Mutating a nanobody against an archaeal thioredoxin domain-containing protein

Target sequence: MYDGTDQGYPKILFFSSTHCGPCAPIAEVLKRINFSMFGKKLRIEKISIDIDENRELTQKYQITSVPTLIIADKRLSVNITEEEIIDAVLYAFISSVKI

Starting nanobody: EVQLVESGGGLVQPGGSLRLSCAASGFTSSYSLDYWVRQAPGKGLEWVATITSGTSSTYYVDSVKGRFTISRDNAKKSLYLQMNSLRAEDTAVYYCARLTLEPSSSGLYFELVDYRGQGTLVTVSS

The two are predicted to dock like this:
Amino acid sequence: MYDGTDQGYPKILFFSSTHCGPCAPIAEVLKRINFSMFGKKLRIEKISIDIDENRELTQKYQITSVPTLIIADKRLSVNITEEEIIDAVLYAFISSVKI
Amino acid sequence: EVQLVESGGGLVQPGGSLRLSCAASGFTSSYSLDYWVRQAPGKGLEWVATITSGTSSTYYVDSVKGRFTISRDNAKKSLYLQMNSLRAEDTAVYYCARLTLEPSSSGLYFELVDYRGQGTLVTVSS
Repeated sequence: MYDGTDQGYPKILFFSSTHCGPCAPIAEVLKRINFSMFGKKLRIEKISIDIDENRELTQKYQITSVPTLIIADKRLSVNITEEEIIDAVLYAFISSVKI
Repeated sequence: EVQLVESGGGLVQPGGSLRLSCAASGFTSSYSLDYWVRQAPGKGLEWVATITSGTSSTYYVDSVKGRFTISRDNAKKSLYLQMNSLRAEDTAVYYCARLTLEPSSSGLYFELVDYRGQGTLVTVSS
């Protein structure tokens, strides 16, 4: 259940890399919907798989391609659409799964 | 006027089946998801099942997986919960609900609005 507070807003893990053509459009969609639909309250963490410090996290989520989004228990990869992102964010408000 | 109206509750023996319906009216937003929650006597609300509007993905609380099926008929503006193999612990008031993104009063932002119907009682007892 959405409780009407800012703590209900989900964290989004955005796995990317330095040389990732399809990552830029996804970054722009996330920025736009966060601003226009979610009041800048989505917590978007960009995680580069190229950086050694991120190796453990990349392995934890079993990331095999970029871009990949983790939103609550939803994994989005391969031809990620704006519709899928919005649905996953809405589901996270009522889901018991946190990341 | 926005409304969610549940129906189909009643008394059923353990192992029986019921189909709950939820009629939706007055909604204009396409950014939403539909879900069922339930409240057992003396307990808090428990999320049961969700269907997303965009991708039609379905999700269930573990205790009902394999027994309950959420579905939607967009032409009839209706949400359903098929409940099979009912157990005493499924006894509750069942509410249909919709979480929406709606334009704010200023028109500058969307706001999250969570709608819930009046509930329908399901009693599972021998």

The site on this thioredoxin domain-containing protein is largely helical. The target offers acidic E83, E84 and D87 beside hydrophobic I86, L90, Y91, F93 and I94, with M1, Y2, Y9, M37 and F38 extending the surface.

All structures and binding effects here come from computation rather than measurement. Numbering runs sequentially along each chain, not by an antibody scheme. Each mutant is made from and compared with the current lead, initially the starting nanobody.

Q: In CDR1, Y35 rests against the target's M1 and I94. What does Y35W do?

A: It is expected to reduce affinity sharply. No reliable binding pose emerges, but the larger indole ring may not fit.

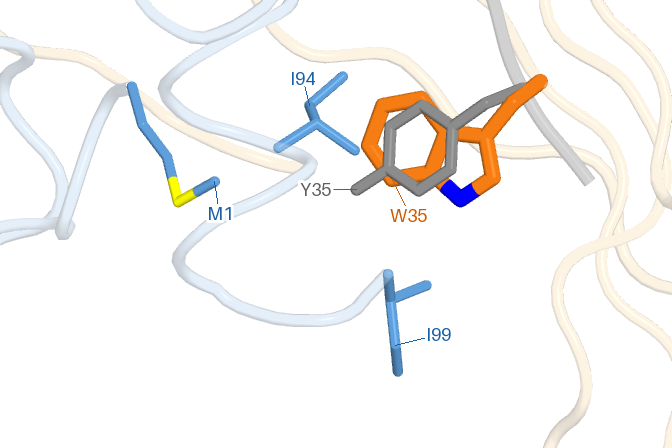
Y35W beside target M1, I94 and I99, with the old side chain gray, the new one orange and target residues blue. The close-ups each come from a single predicted structure, whose polar contacts are dashed; the text counts only contacts that most of the models share.

Q: T55 in CDR2 touches target E84 and hydrogen-bonds to D87 through both backbone and side chain. How does T55K fare?

A: The mutant is predicted to bind far worse and cannot be placed with confidence. A positive charge apparently cannot replace threonine's short hydroxyl, even beside acidic residues.

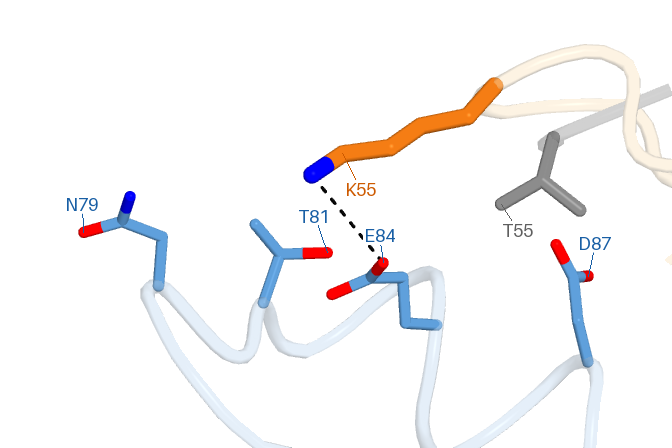
T55K with target N79, T81, E84 and D87.

Q: What if T55H puts a ring at that same contact with target E84 and D87?

A: This is far inferior by the score. Histidine keeps the E84 contact but loses the hydrogen bonds to D87, probably the main cost. Binder Y35 also leaves target M1.

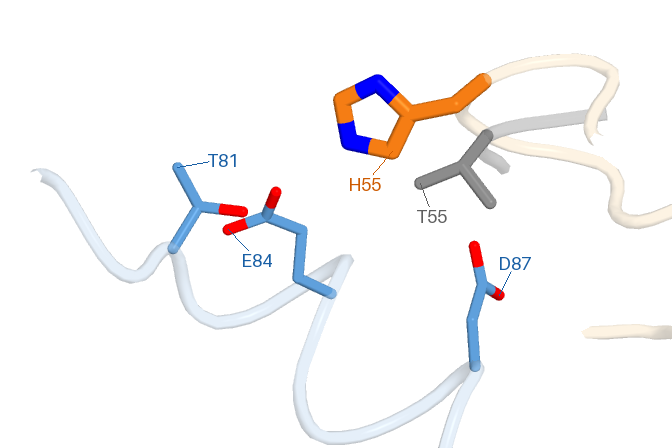
T55H with target T81, E84 and D87.

Q: T100 in CDR3 has no lasting contact with the target. Does T100S matter?

A: It is predicted to bind better and becomes the current lead. Serine makes no lasting contact either, so the contacts leave the gain unexplained.

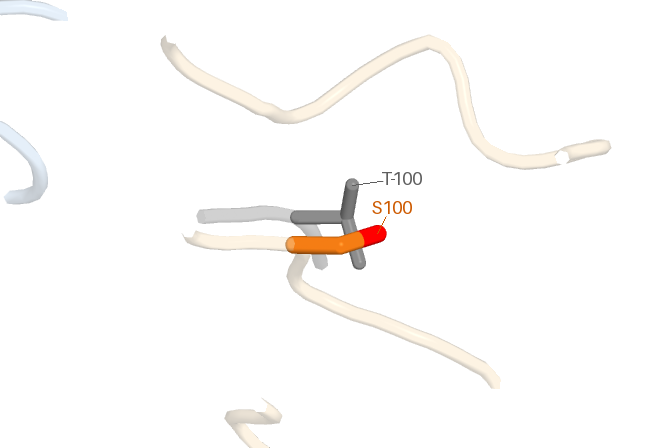
T100S, with no target residue close enough to draw.

Q: L112 in CDR3 lies against the target's aromatic Y2, Y9 and F93. What follows from L112I?

A: The mutation is expected to reduce affinity. Isoleucine keeps Y2 and F93 but loses Y9, although binder W47 picks up target I94. Branching nearer the backbone may suit this aromatic cluster less well.

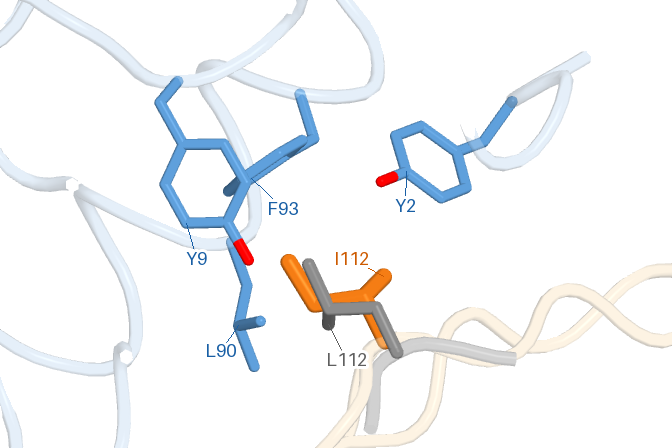
L112I with target Y2, Y9, L90 and F93.

Q: L99 in CDR3 sits among target Y2, L90 and F93. How does L99W compare?

A: Predicted binding is much worse, with no dependable pose. The space that holds leucine is probably too tight for tryptophan.

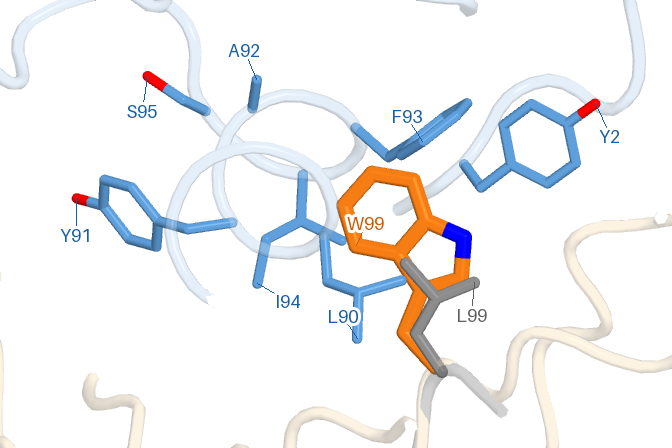
L99W laid onto the earlier design's pose, with target Y2, L90, Y91, A92, F93, I94 and S95.

Q: T52 in CDR2 touches target D87 and hydrogen-bonds to it. What is the effect of T52H?

A: By the score it is far inferior, and its placement is uncertain. The bulkier ring may be unable to reproduce threonine's close hydrogen bond.

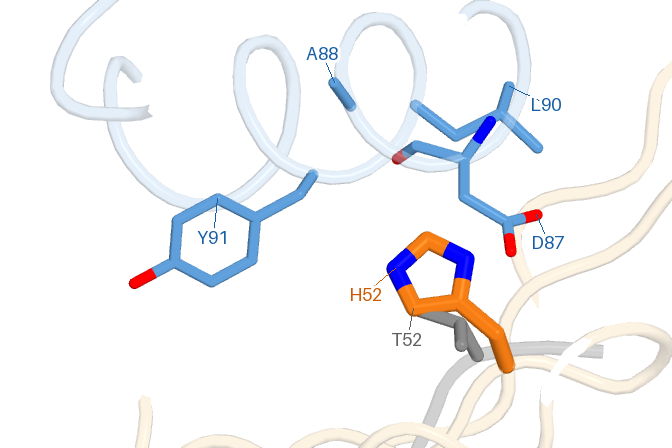
T52H with target D87, A88, L90 and Y91.

Q: Y35M replaces the CDR1 ring on target M1 and I94 with a flexible chain. What happens?

A: A large reduction in affinity is expected, and no convincing complex forms in the model. Hydrophobic character alone seems a poor substitute for tyrosine's shape.

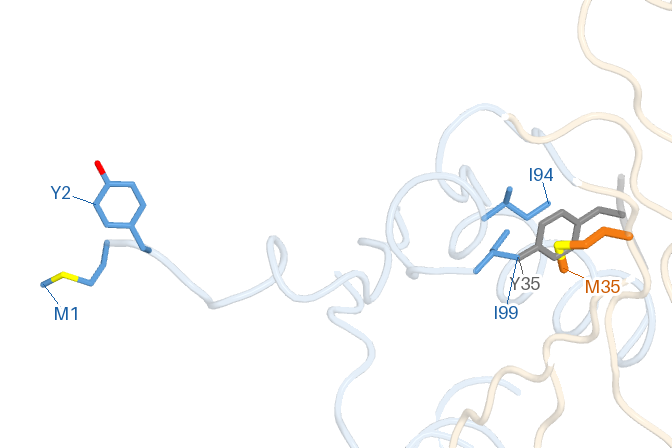
Y35M with target M1, Y2, I94 and I99.

Q: In the current lead, T55 touches target E83 and E84 and hydrogen-bonds to D87. How does T55R do?

A: It is predicted to bind far worse. Arginine only grazes target T81, E83 and D87. Binder L99 gains target I94, but binder T52 and G54 lose their hydrogen bonds to D87, suggesting that a large residue here unsettles the surrounding loop.

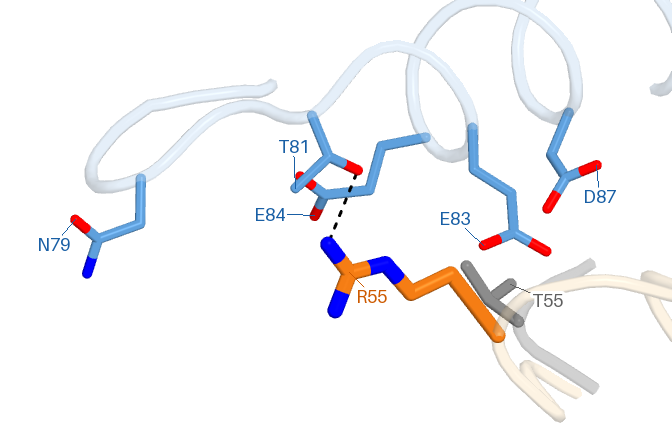
T55R with target N79, T81, E83, E84 and D87.

Q: L33 in CDR1 presses on target L90, Y91 and I94. What comes of L33P?

A: The mutant is far inferior by the score. Proline keeps L90 and I94 but misses Y91, while binder T50 loses contact with I94 and binder L99 gains it. Shorter reach and a constrained backbone could both contribute.

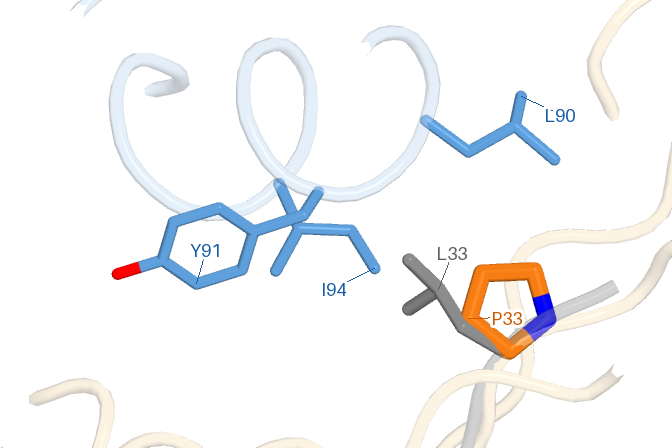
L33P with target L90, Y91 and I94.

Q: L101 in CDR3 meets target M37 and F38. What does the isomer swap L101I bring?

A: It is predicted to bind worse. Isoleucine retains those partners and adds target L90, while binder L99 and F110 gain target I94 and S36, respectively. These added contacts do not explain the decline.

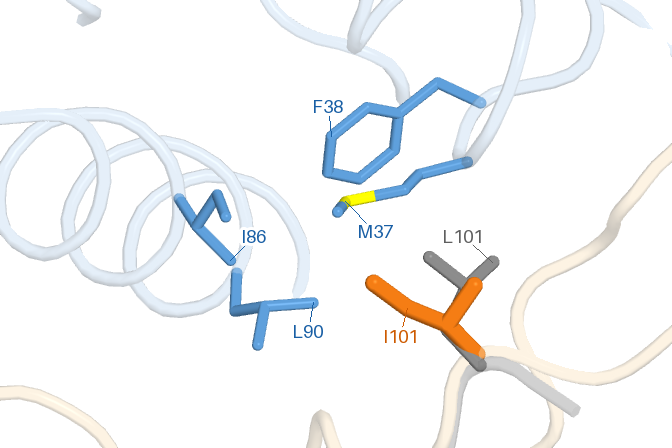
L101I with target M37, F38, I86 and L90.

Q: G54 in CDR2 hydrogen-bonds to target D87 through its backbone. What happens with G54L?

A: The mutation is expected to enhance affinity and joins T100S in the current lead. Leucine preserves the backbone bond and lies against target E83, I86 and D87. Covering this extra surface probably outweighs binder T50's lost contact with target I94.

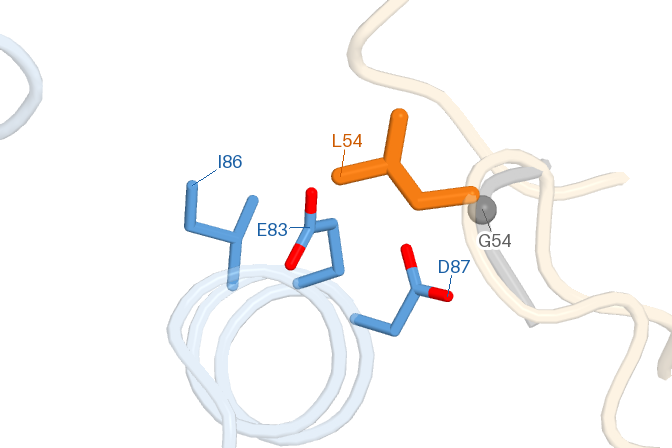
G54L with target E83, I86 and D87.

Q: S56 in CDR2 only brushes target D87. How does S56G compare?

A: It is about level by the score and is not kept. Glycine brushes D87 too, suggesting that the serine side chain contributes little.

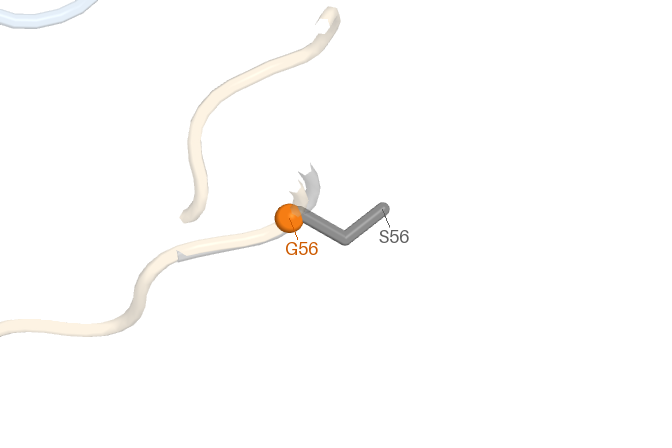
S56G, with no target residue near enough to show.

Q: Y35I puts a branched side chain where the CDR1 tyrosine meets target M1 and I94. What is the result?

A: Affinity is expected to fall steeply. Isoleucine reaches only I94. Binder W47 gains that residue too, and binder Y59 hydrogen-bonds to target K74, but in CDR3, L99 loses target Y2 and F93, and L112 loses target Y9. Tyrosine may therefore help seat the neighboring interface.

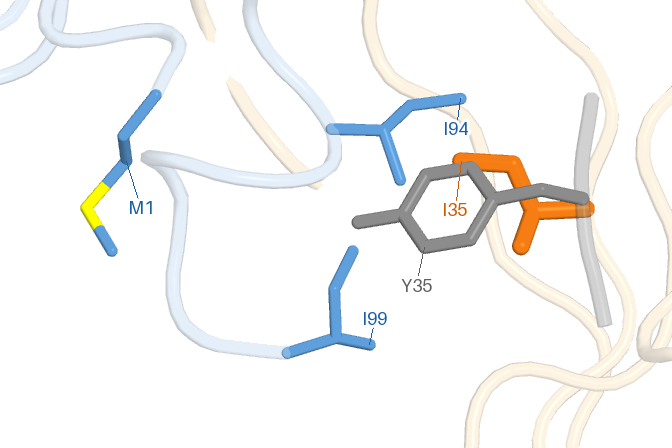
Y35I with target M1, I94 and I99.

Q: L54 in CDR2 now covers target E83, I86 and D87. What does L54K do?

A: It is inferior by the score. Lysine keeps E83 and the backbone bond to D87 but gives up the packing against I86 and D87, and binder D114 loses target M1 and Y2. Nonpolar packing seems more useful here than an opposite charge.

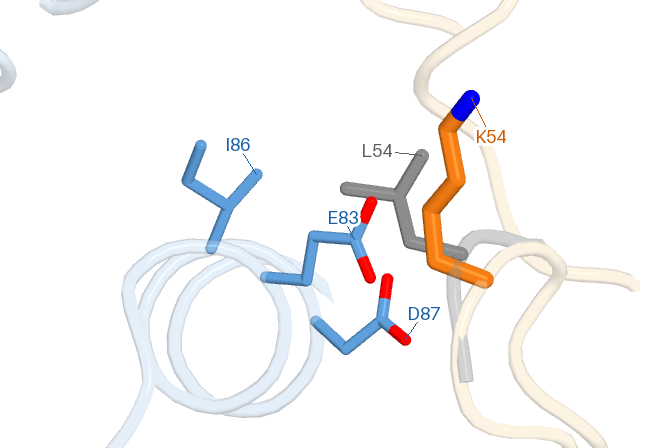
L54K with target E83, I86 and D87.

Q: How does L101W fare at the CDR3 contact with target M37 and F38?

A: The mutant is predicted to bind much worse. Tryptophan keeps both, adds target Y9 and L90, and hydrogen-bonds to the M37 backbone. However, binder F110 loses M37 and binder L112 loses Y9, so the ring may be displacing its neighbors.

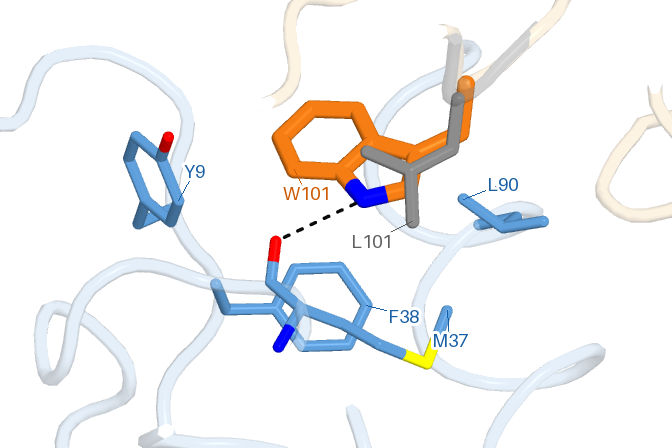
L101W with target Y9, M37, F38 and L90.

Q: S32 in CDR1 makes only glancing contact with target D87 and L90. What about S32W?

A: Predicted binding is essentially unchanged, and the current lead stays. Tryptophan merely skims L90, while binder T50 regains target I94. The added bulk probably lies mostly outside the interface.

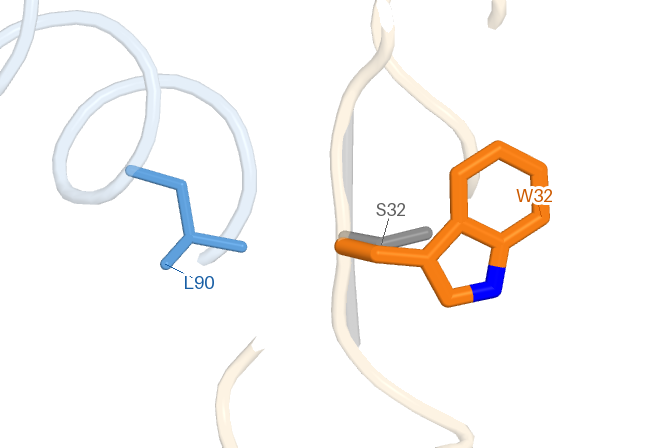
S32W with target L90.

Q: L112P puts proline where the CDR3 leucine meets target Y2, Y9 and F93. How does it compare?

A: It is superior by the score and becomes the current lead. Proline holds the same aromatic partners. Binder L101 trades target M37 for L90, binder Y109 reaches target G39, and binder F110 forms a backbone-to-backbone hydrogen bond with M37. Proline may favor a loop shape that fits the site more closely.

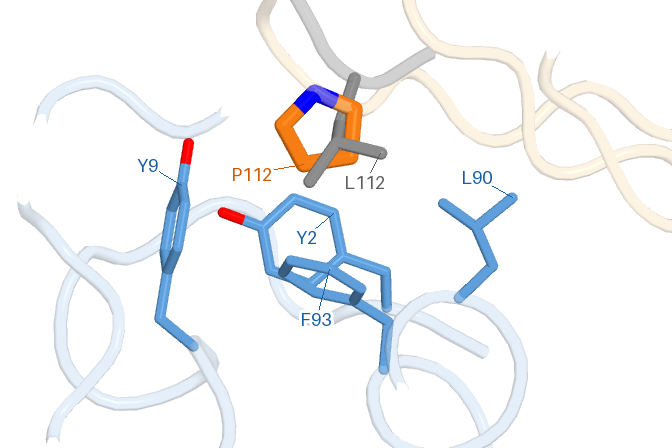
L112P with target Y2, Y9, L90 and F93.

The best design overall carries T100S, G54L and L112P, and is predicted to bind far better than the start, with a confidently modelled interface.

Final sequence: EVQLVESGGGLVQPGGSLRLSCAASGFTSSYSLDYWVRQAPGKGLEWVATITSLTSSTYYVDSVKGRFTISRDNAKKSLYLQMNSLRAEDTAVYYCARLSLEPSSSGLYFEPVDYRGQGTLVTVSS

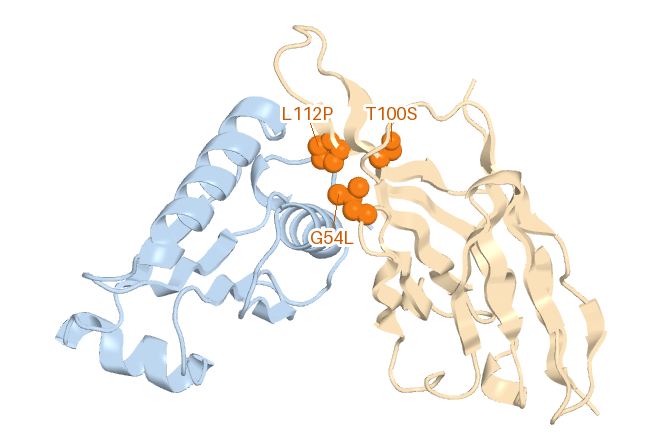
The final complex, with the target pale blue, the binder pale orange and side chains that differ from the start as orange spheres.

Against this target, the predictions favor closely fitted hydrophobic side chains beside a compact hydrogen-bonding loop. On the hydrophobic surface, they favor binder L33, Y35 and L99 around target L90 to I94, and leucine at binder position 101 against target F38 and L90. Proline is preferred at binder position 112, facing the aromatic cluster, and serine at 100, for no reason evident in the contacts.

Around target D87, they favor threonines at binder positions 52 and 55 for hydrogen bonding, with leucine at 54 adding packing. They argue against placing positive charges at 54 or 55 simply because the target is acidic there, and against histidine at 52 or 55. Also disfavored in the binder are tryptophan at 35, 99 or 101, isoleucine at 35, 101 or 112, methionine at 35 and proline at 33.